The starting design was a 63-residue minibinder with an N-terminal loop followed by two helices. Its target was a Caulobacter protein, the Activator of Hsp90 ATPase homologue 1/2-like C-terminal domain-containing protein.

Target sequence: MAEPIVSEITVEALPAEVFARFVGDMGRWWPMAYSRGGARFATVHVEPVAGGSWFEVDRDGVESPWGDVRAYDPGHRLVVGFNIAPDRGVEPLERQSEVEFRFEPAGEGTRVIVEHRSLDRHGRGEEAIRQGMASDHGWPLILASFARELRFPRTPALSAS

Starting binder: MEFGPPGNPSIEEILAGEIFHFKRYVREAKEAGNKEREALFKAILKLLQFLLKIAEKIRKENQ

A model of the two together, with the target as the first chain:
Amino acid sequence: MAEPIVSEITVEALPAEVFARFVGDMGRWWPMAYSRGGARFATVHVEPVAGGSWFEVDRDGVESPWGDVRAYDPGHRLVVGFNIAPDRGVEPLERQSEVEFRFEPAGEGTRVIVEHRSLDRHGRGEEAIRQGMASDHGWPLILASFARELRFPRTPALSAS
Amino acid sequence: MEFGPPGNPSIEEILAGEIFHFKRYVREAKEAGNKEREALFKAILKLLQFLLKIAEKIRKENQ
Repeated sequence: MAEPIVSEITVEALPAEVFARFVGDMGRWWPMAYSRGGARFATVHVEPVAGGSWFEVDRDGVESPWGDVRAYDPGHRLVVGFNIAPDRGVEPLERQSEVEFRFEPAGEGTRVIVEHRSLDRHGRGEEAIRQGMASDHGWPLILASFARELRFPRTPALSAS
Repeated sequence: MEFGPPGNPSIEEILAGEIFHFKRYVREAKEAGNKEREALFKAILKLLQFLLKIAEKIRKENQ
């Protein structure tokens, strides 16, 4: 059994808001370097229901799956499959790892925890994925990108006043 | 495809992604009329663009 990759940050907002921004606005903050589209990357979506999809869309509207939504508990956690092979191909289900995002109260803020587990399911690809995602520029950088988005408050759509 | 393995992108790829997001932040701060945010995001964007130039130069010298 492979050790999970665990990374976390603490942010100064309540769990419900943090979950809504993390999951609902993922396309605003997710680093495009961690995508199949690369320079063509436009956004990423999480369908808000178990059985839904986690997928990117490029600037031509082409969708590329990242995994299935396995648990969707608003304000608390999201669990998704991770189907990205080292060559950025799509893994079949039996070769997918799993990512859990947890959102736990931490004083007046939220501890955001990512746990990327079952990397051994990728087979030969396990080591390459672990080397990247466990490094300082893997999950820690991805979480730092979210923290950045939260610190720069979303400019609301033009509000009627 | 110019990207490396999942979770191991080049520094140029990381910087390009950050530049893309900060260009959006500048636009949004302008549209909101928030001059302090606009100035901050422009300064960060300028720094990121400078760092990308350095990274590209180092990569060329090592080719």

The binder's loop lay across target Ala33, Tyr34, Ile84 and Arg88. Its first helix supplied much of the interface, including salt bridges from Glu18 to target Arg148 and from Glu28 to target Arg28, while its second helix reached target Phe152 and Pro153. All structures and outcomes here were computed from predicted interfaces, not measured. Each trial edited the best binder so far, called the incumbent.

## Trial 1: Positions 8 and 22

Asn8→Glu in the loop and Phe22→Asn in the first helix made predicted binding weaker. Asn8 had only grazed target Gly132 and His137, whereas Phe22 had rested against target Arg148 and Phe152. Losing that ring is a plausible cause, but the variant could not be placed reliably, so its contacts were unknown. The starting design stayed.

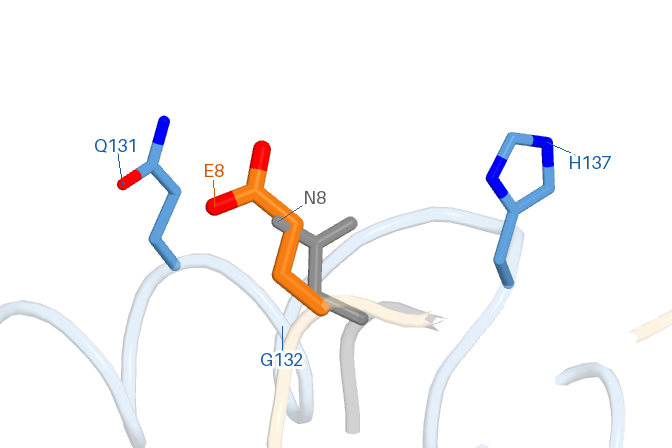
Asn8→Glu near target Gln131, Gly132 and His137, with the old side chain gray, the new one orange and target residues blue. Only one of the repeated predictions is pictured each time, with dashes for its possible hydrogen bonds; the text follows the consensus of the predictions, so the two can differ.

## Trial 2: Positions 1 and 24

With Met1→Glu at the N-terminus and Arg24→Tyr in the first helix, computed binding went down, and both were dropped. Met1 had hardly reached target Arg36. Arg24 had hydrogen-bonded to the backbone of target Arg28 despite their shared positive charge. Tyrosine may have been unable to reproduce that bond, though there was no dependable model to check.

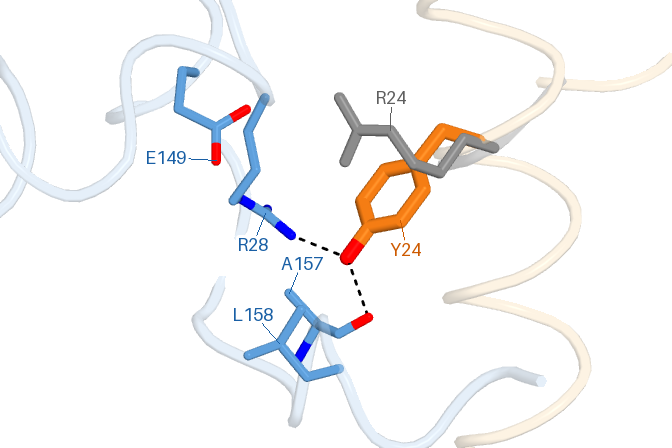
Arg24→Tyr beside target Arg28 and Glu149.

## Trial 3: Positions 18 and 32

The first-helix pair Glu18→Trp and Ala32→Ser was predicted to bind worse and was discarded. Glu18 had paired with target Arg148, and Ala32 had touched target Thr155. The new binding arrangement was uncertain, but neutral tryptophan cannot form a salt bridge, which suggests one source of the loss.

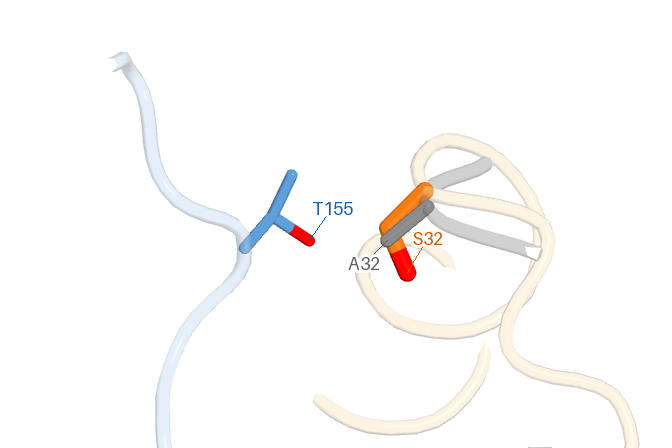
Ala32→Ser next to target Thr155.

## Trial 4: Positions 3 and 21

Phe3→Lys in the loop and His21→Met in the first helix made predicted binding stronger. Phe3 had lain against target Ala33, Gly38 and Arg88; Lys3 merely sat near the like-charged Arg88. Met21 kept the histidine's contact with target Trp29 but lost its hydrogen bonds to the backbone of target Arg28 and Trp30.

Those changes do not obviously explain a gain. Flexible, nonpolar methionine may have suited the tryptophan, and a new salt bridge between binder Glu13 and target Arg88 may have helped. Both edits entered the incumbent.

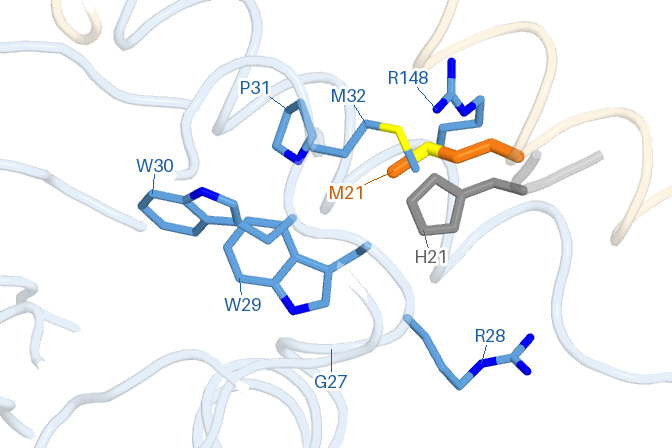
His21→Met among target Arg28, Trp29, Trp30 and Met32.

## Trial 5: Positions 14 and 37

Ile14→Val in the first helix and Arg37→Glu in the second left computed binding about the same, so neither was kept. Ile14 had reached target His137 and Leu141, while the shorter valine only brushed target Ala33. Glu37 gave up the arginine's hydrogen bond to the backbone of target Arg151 and its contact with target Phe152. Other contacts also vanished, including the hydrogen bond from binder Tyr25 to target Glu149. These losses had surprisingly little net effect.

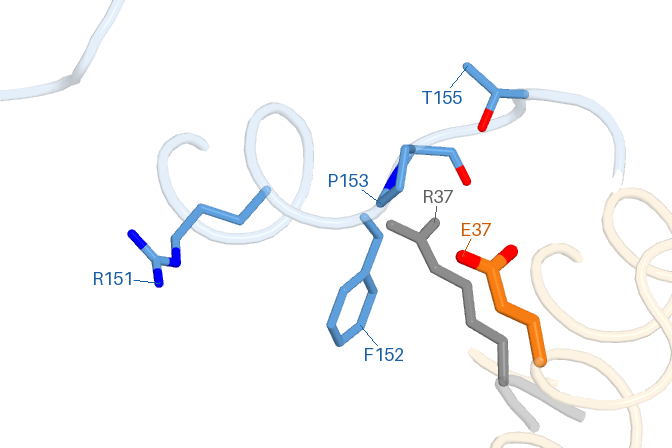
Arg37→Glu near target Arg151, Phe152 and Pro153.

## Trial 6: Positions 9 and 21

Pro9→Tyr in the loop and Met21→Leu in the first helix gave a design predicted to bind more weakly. Tyr9 retained the proline's contacts with target Ala33 and Tyr34 and added Arg88, while Leu21 still met target Trp29. The loop gained other contacts, but binder Gly7 lost a backbone hydrogen bond to target Met133, and binder Asn8 left target Gly132. Removing a rigid proline may have rearranged the loop unfavorably. The incumbent stood.

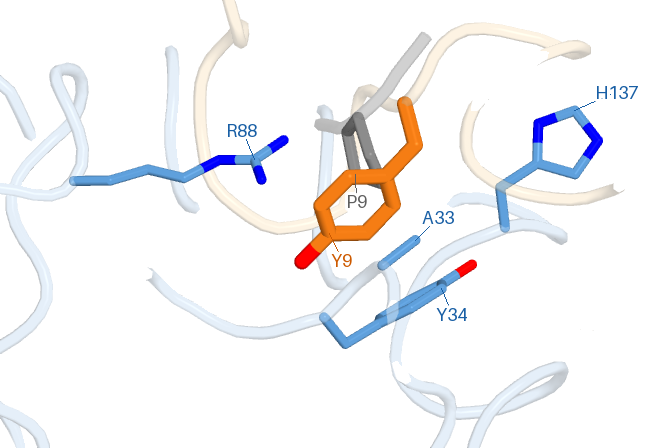
Pro9→Tyr with target Ala33, Tyr34, Arg88 and His137.

## Trial 7: Positions 17 and 24

After Gly17→Trp and Arg24→Tyr, both in the first helix, computed binding went down sharply, and the pair was rejected. Gly17 had just skimmed target Met32. In the incumbent, Arg24 had a salt bridge to target Glu149 as well as its bond to target Arg28. No trustworthy complex emerged; crowding by tryptophan, loss of the arginine's polar contacts, or both could have been responsible.

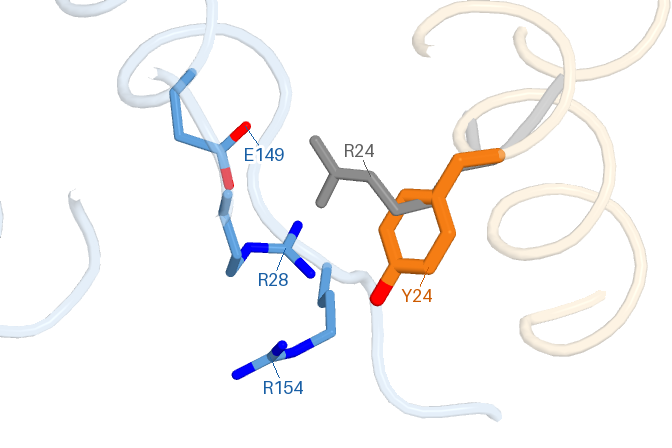
Arg24→Tyr, with the variant laid onto the earlier design's pose, near target Arg28, Glu149 and Arg154.

## Trial 8: Positions 6 and 18

Combining Pro6→Phe in the loop with Glu18→Leu in the first helix made predicted binding far weaker, and the incumbent stayed. Pro6 had nestled against target Ile84, Pro86 and Arg88. The variant's placement was unresolved, but leucine, like tryptophan earlier, lacked the charge to pair with target Arg148. This trial alone could not separate the edits.

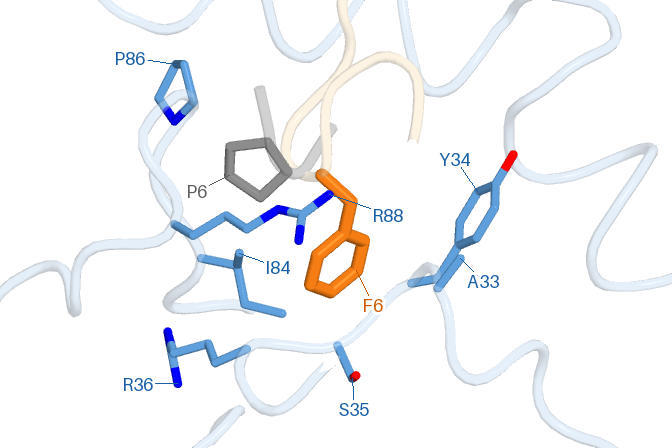
Pro6→Phe among target Tyr34, Ile84, Pro86 and Arg88.

## Trial 9: Positions 25 and 41

A variant with Tyr25→Asp in the first helix and Phe41→Met in the second was predicted to bind worse and was set aside. Both rings had leaned on target Phe152, and Tyr25 had hydrogen-bonded to target Arg148 and Glu149. Asp25 formed a salt bridge with that arginine, but Met41 found no consistent partner, and binder Ala32 lost target Thr155. The new charge pair apparently did not make up for the lost contacts.

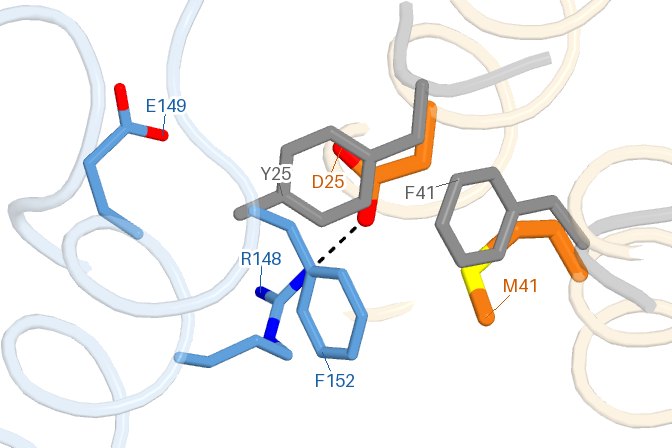
Tyr25→Asp and Phe41→Met around target Arg148, Glu149 and Phe152.

## Trial 10: Positions 6 and 7

With the loop edits Pro6→Phe and Gly7→Tyr, computed binding went up. Phe6 kept the proline's contacts with target Ile84 and Arg88, added Tyr34 and Ser35, and made a backbone hydrogen bond with target Pro86. Gly7 had offered only a backbone bond to target Met133. Tyr7 instead settled against target Phe82, Ile84, Pro86, Ile129 and Met133, and hydrogen-bonded to the Ile84 backbone.

Covering this hydrophobic patch probably outweighed binder Asn8 losing target Gly132, and both edits were carried forward. Since Phe6 was acceptable here, Glu18→Leu became the likelier culprit in trial 8.

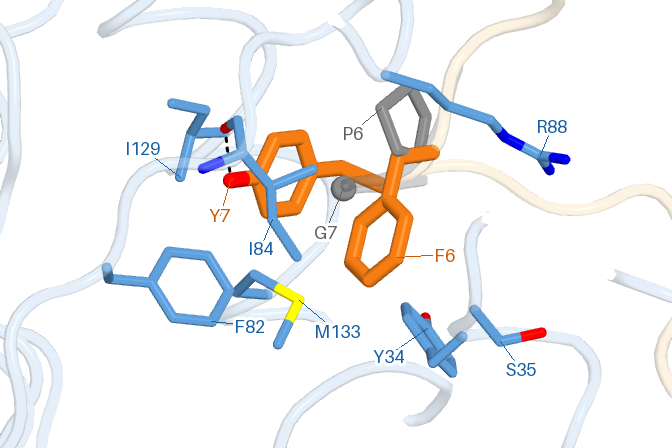
Pro6→Phe and Gly7→Tyr with target Tyr34, Phe82, Ile84, Ile129 and Met133.

## Trial 11: Positions 25 and 37

Tyr25→Leu and Arg37→Val, one in each helix, left predicted binding essentially unchanged. Leu25 lost the tyrosine's contacts with target Glu149 and Phe152 and only grazed target Arg148. Val37 had no lasting contact where the arginine's had already become faint, and binder Asn8 regained target Gly132. Tyr25 thus seemed replaceable, so trial 9 may have suffered from aspartate in particular or from losing Phe41. Neither edit was adopted.

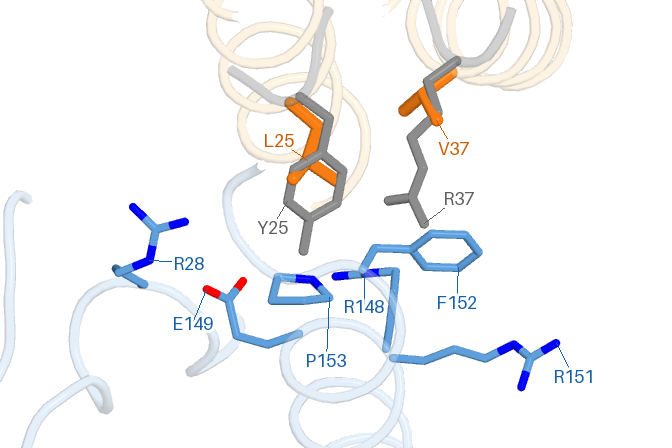
Tyr25→Leu and Arg37→Val near target Arg148, Glu149, Arg151 and Phe152.

## Trial 12: Positions 4 and 18

Gly4→Glu in the loop plus Glu18→Trp in the first helix sent computed binding down, leaving the incumbent in place. Position 4 kept its hydrogen bond to target Arg88, which used the binder's backbone. Trp18 traded the salt bridge for glancing contact with target Leu141 and Arg148. Although binder Tyr25 gained a hydrogen bond to that arginine, the missing charge pair was again the likely cost.

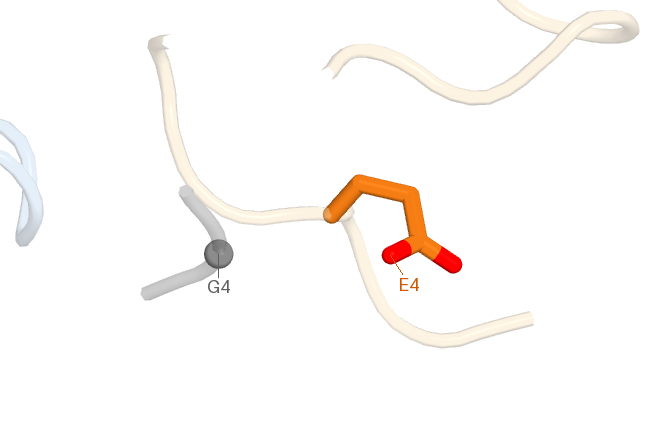
Gly4→Glu, with the old binder laid onto the new pose and no target residue close enough to draw.

## Trial 13: Positions 28 and 41

With Glu28→Ala in the first helix and Phe41→Met in the second, the design was predicted to bind more weakly and was not kept. Ala28 lost the salt bridge to target Arg28 and scarcely reached target Thr155. This time Met41 preserved the contact with target Phe152. That points toward the lost salt bridge, although methionine may also have been a poorer partner than a ring.

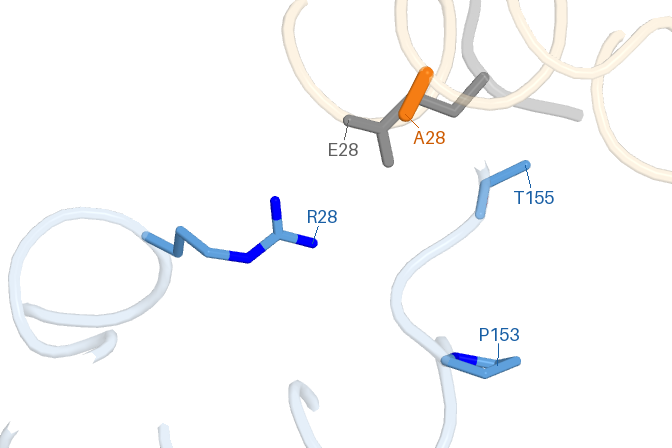
Glu28→Ala beside target Arg28, Pro153 and Thr155.

## Trial 14: Positions 14 and 28

Predicted binding was much weaker after Ile14→Ser and Glu28→Asn. Both first-helix edits were dropped. Ile14 had made hydrophobic contact with target Leu141, and Glu28 had paired with target Arg28. Valine had been tolerated at position 14, but serine is smaller and polar, and asparagine has no charge to offer an arginine. Either could have mattered; the modelled complex was too uncertain to tell.

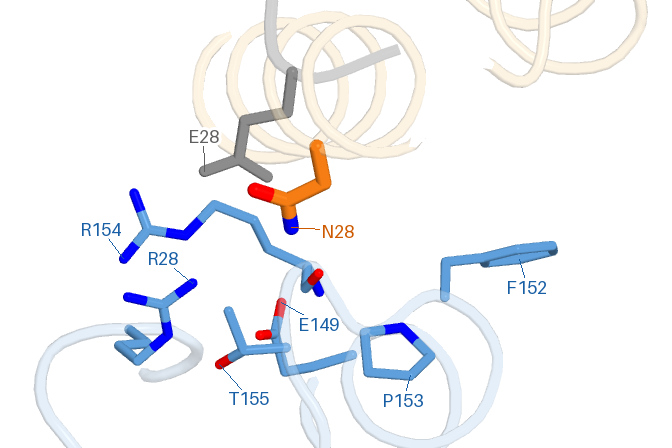
Glu28→Asn near target Arg28, Glu149 and Phe152.

## Trial 15: Positions 22 and 37

Phe22→Tyr in the first helix and Arg37→Leu in the second produced a design predicted to bind more tightly, which became the incumbent. Tyr22 stayed against target Arg148 but no longer met target Phe152. Leu37 rested on target Pro153, which the arginine had only brushed. A nonpolar side chain may have suited that proline, though the shorter valine had brought no gain in its pairing. The contacts explain this result only partly.

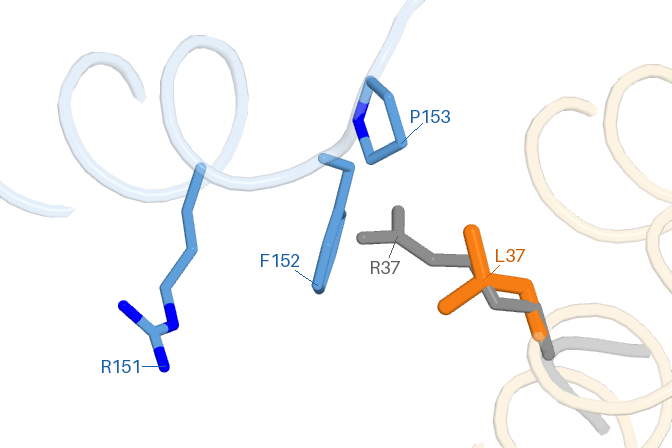
Arg37→Leu alongside target Arg151, Phe152 and Pro153.

## Trial 16: Positions 17 and 28

The first-helix edits Gly17→Asn and Glu28→Lys drove computed binding far down and were rejected. There was no credible pose to inspect. Lysine would have put a positive charge where glutamate had paired with target Arg28, probably turning attraction into repulsion. Asparagine also added bulk near target Met32, where there may have been little room beyond glycine.

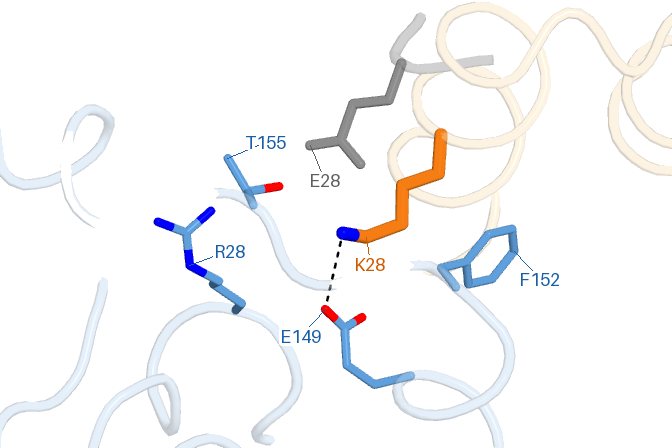
Glu28→Lys with target Arg28, Glu149, Phe152 and Thr155.

## Trial 17: Positions 5 and 16

With Pro5→Asn in the loop and Ala16→Phe in the first helix, the design was predicted to bind better, and both edits were retained. The old residues had made only marginal contact. Asn5 sat against target Pro86, and Phe16 spread over target Met32 and Ala39, plausibly covering nonpolar surface beyond alanine's reach. Binder Phe6 also gained contact with target Pro86, as did binder Ala32 with target Pro156, so the benefit may have been distributed.

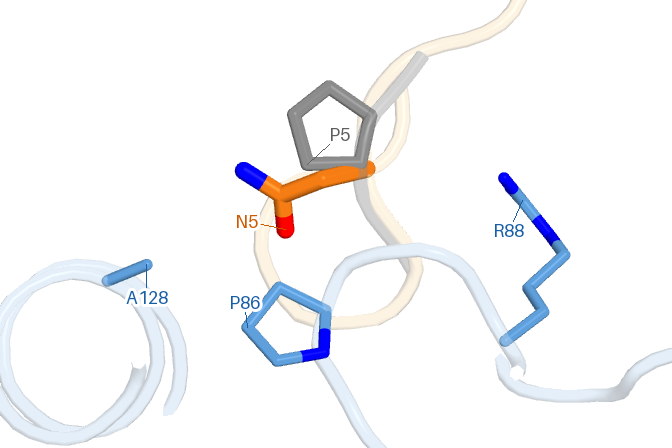
Pro5→Asn near target Pro86, Arg88 and Ala128.

## Trial 18: Positions 7 and 18

Tyr7→Phe in the loop and Glu18→Tyr in the first helix made predicted binding weaker, and neither was kept. Phe7 held the hydrophobic patch and added target Ala85, but lacked the hydroxyl and lost the hydrogen bond to target Ile84. Tyr18 lay against target Arg148 without a salt bridge. Binder Met21 and Ala32 also lost target Arg28 and Pro156, respectively. Ring contact apparently did not replace the polar interactions, though their separate costs were unknown.

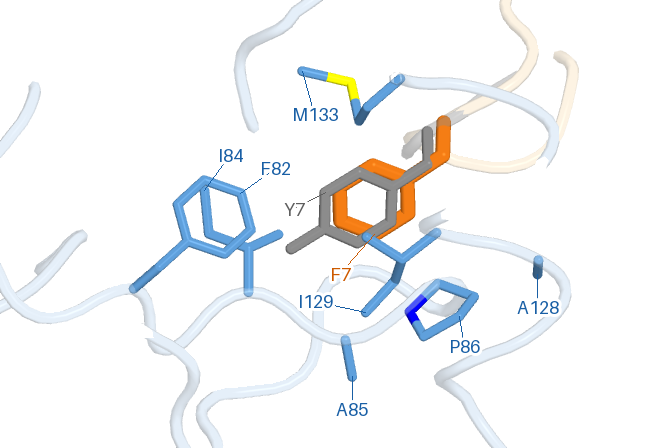
Tyr7→Phe among target Phe82, Ile84, Ala85, Ile129 and Met133.

## The final design and what the predictions favored

The best design came from trial 17 and was predicted to bind far better than the start. It carried Phe3→Lys, Pro5→Asn, Pro6→Phe, Gly7→Tyr, Ala16→Phe, His21→Met, Phe22→Tyr and Arg37→Leu.

Final binder: MEKGNFYNPSIEEILFGEIFMYKRYVREAKEAGNKELEALFKAILKLLQFLLKIAEKIRKENQ

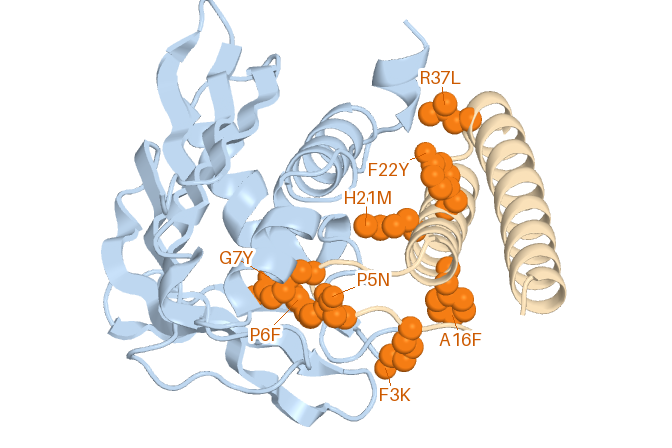
The whole final complex, with the target pale blue, the binder pale orange and side chains that differ from the start as orange spheres.

Because edits always came in pairs, preferences at single positions are inferences. In the binder's loop, the predictions favored aromatic residues at positions 6 and 7, with Tyr7 both covering the hydrophobic patch around target Ile84 and bonding to its backbone. Along the helices, they favored Phe16 over target Met32, Met21 against target Trp29, a ring at position 22 beside target Arg148, Leu37 at target Pro153 and Phe41 at target Phe152. Binder positions 14 and 25 tolerated smaller nonpolar side chains, and position 37 accepted varied chemistry.

The most consistent preference was for matched charges: binder Glu18 with target Arg148, binder Glu28 with target Arg28, and binder Arg24 with target Glu149. Every variant that replaced one of these was predicted to bind worse, as was every variant that enlarged binder Gly17 or replaced binder Pro9. Overall, the predictions favored adding nonpolar contact where small side chains left target surface uncovered, and disfavored giving up a salt bridge to get it.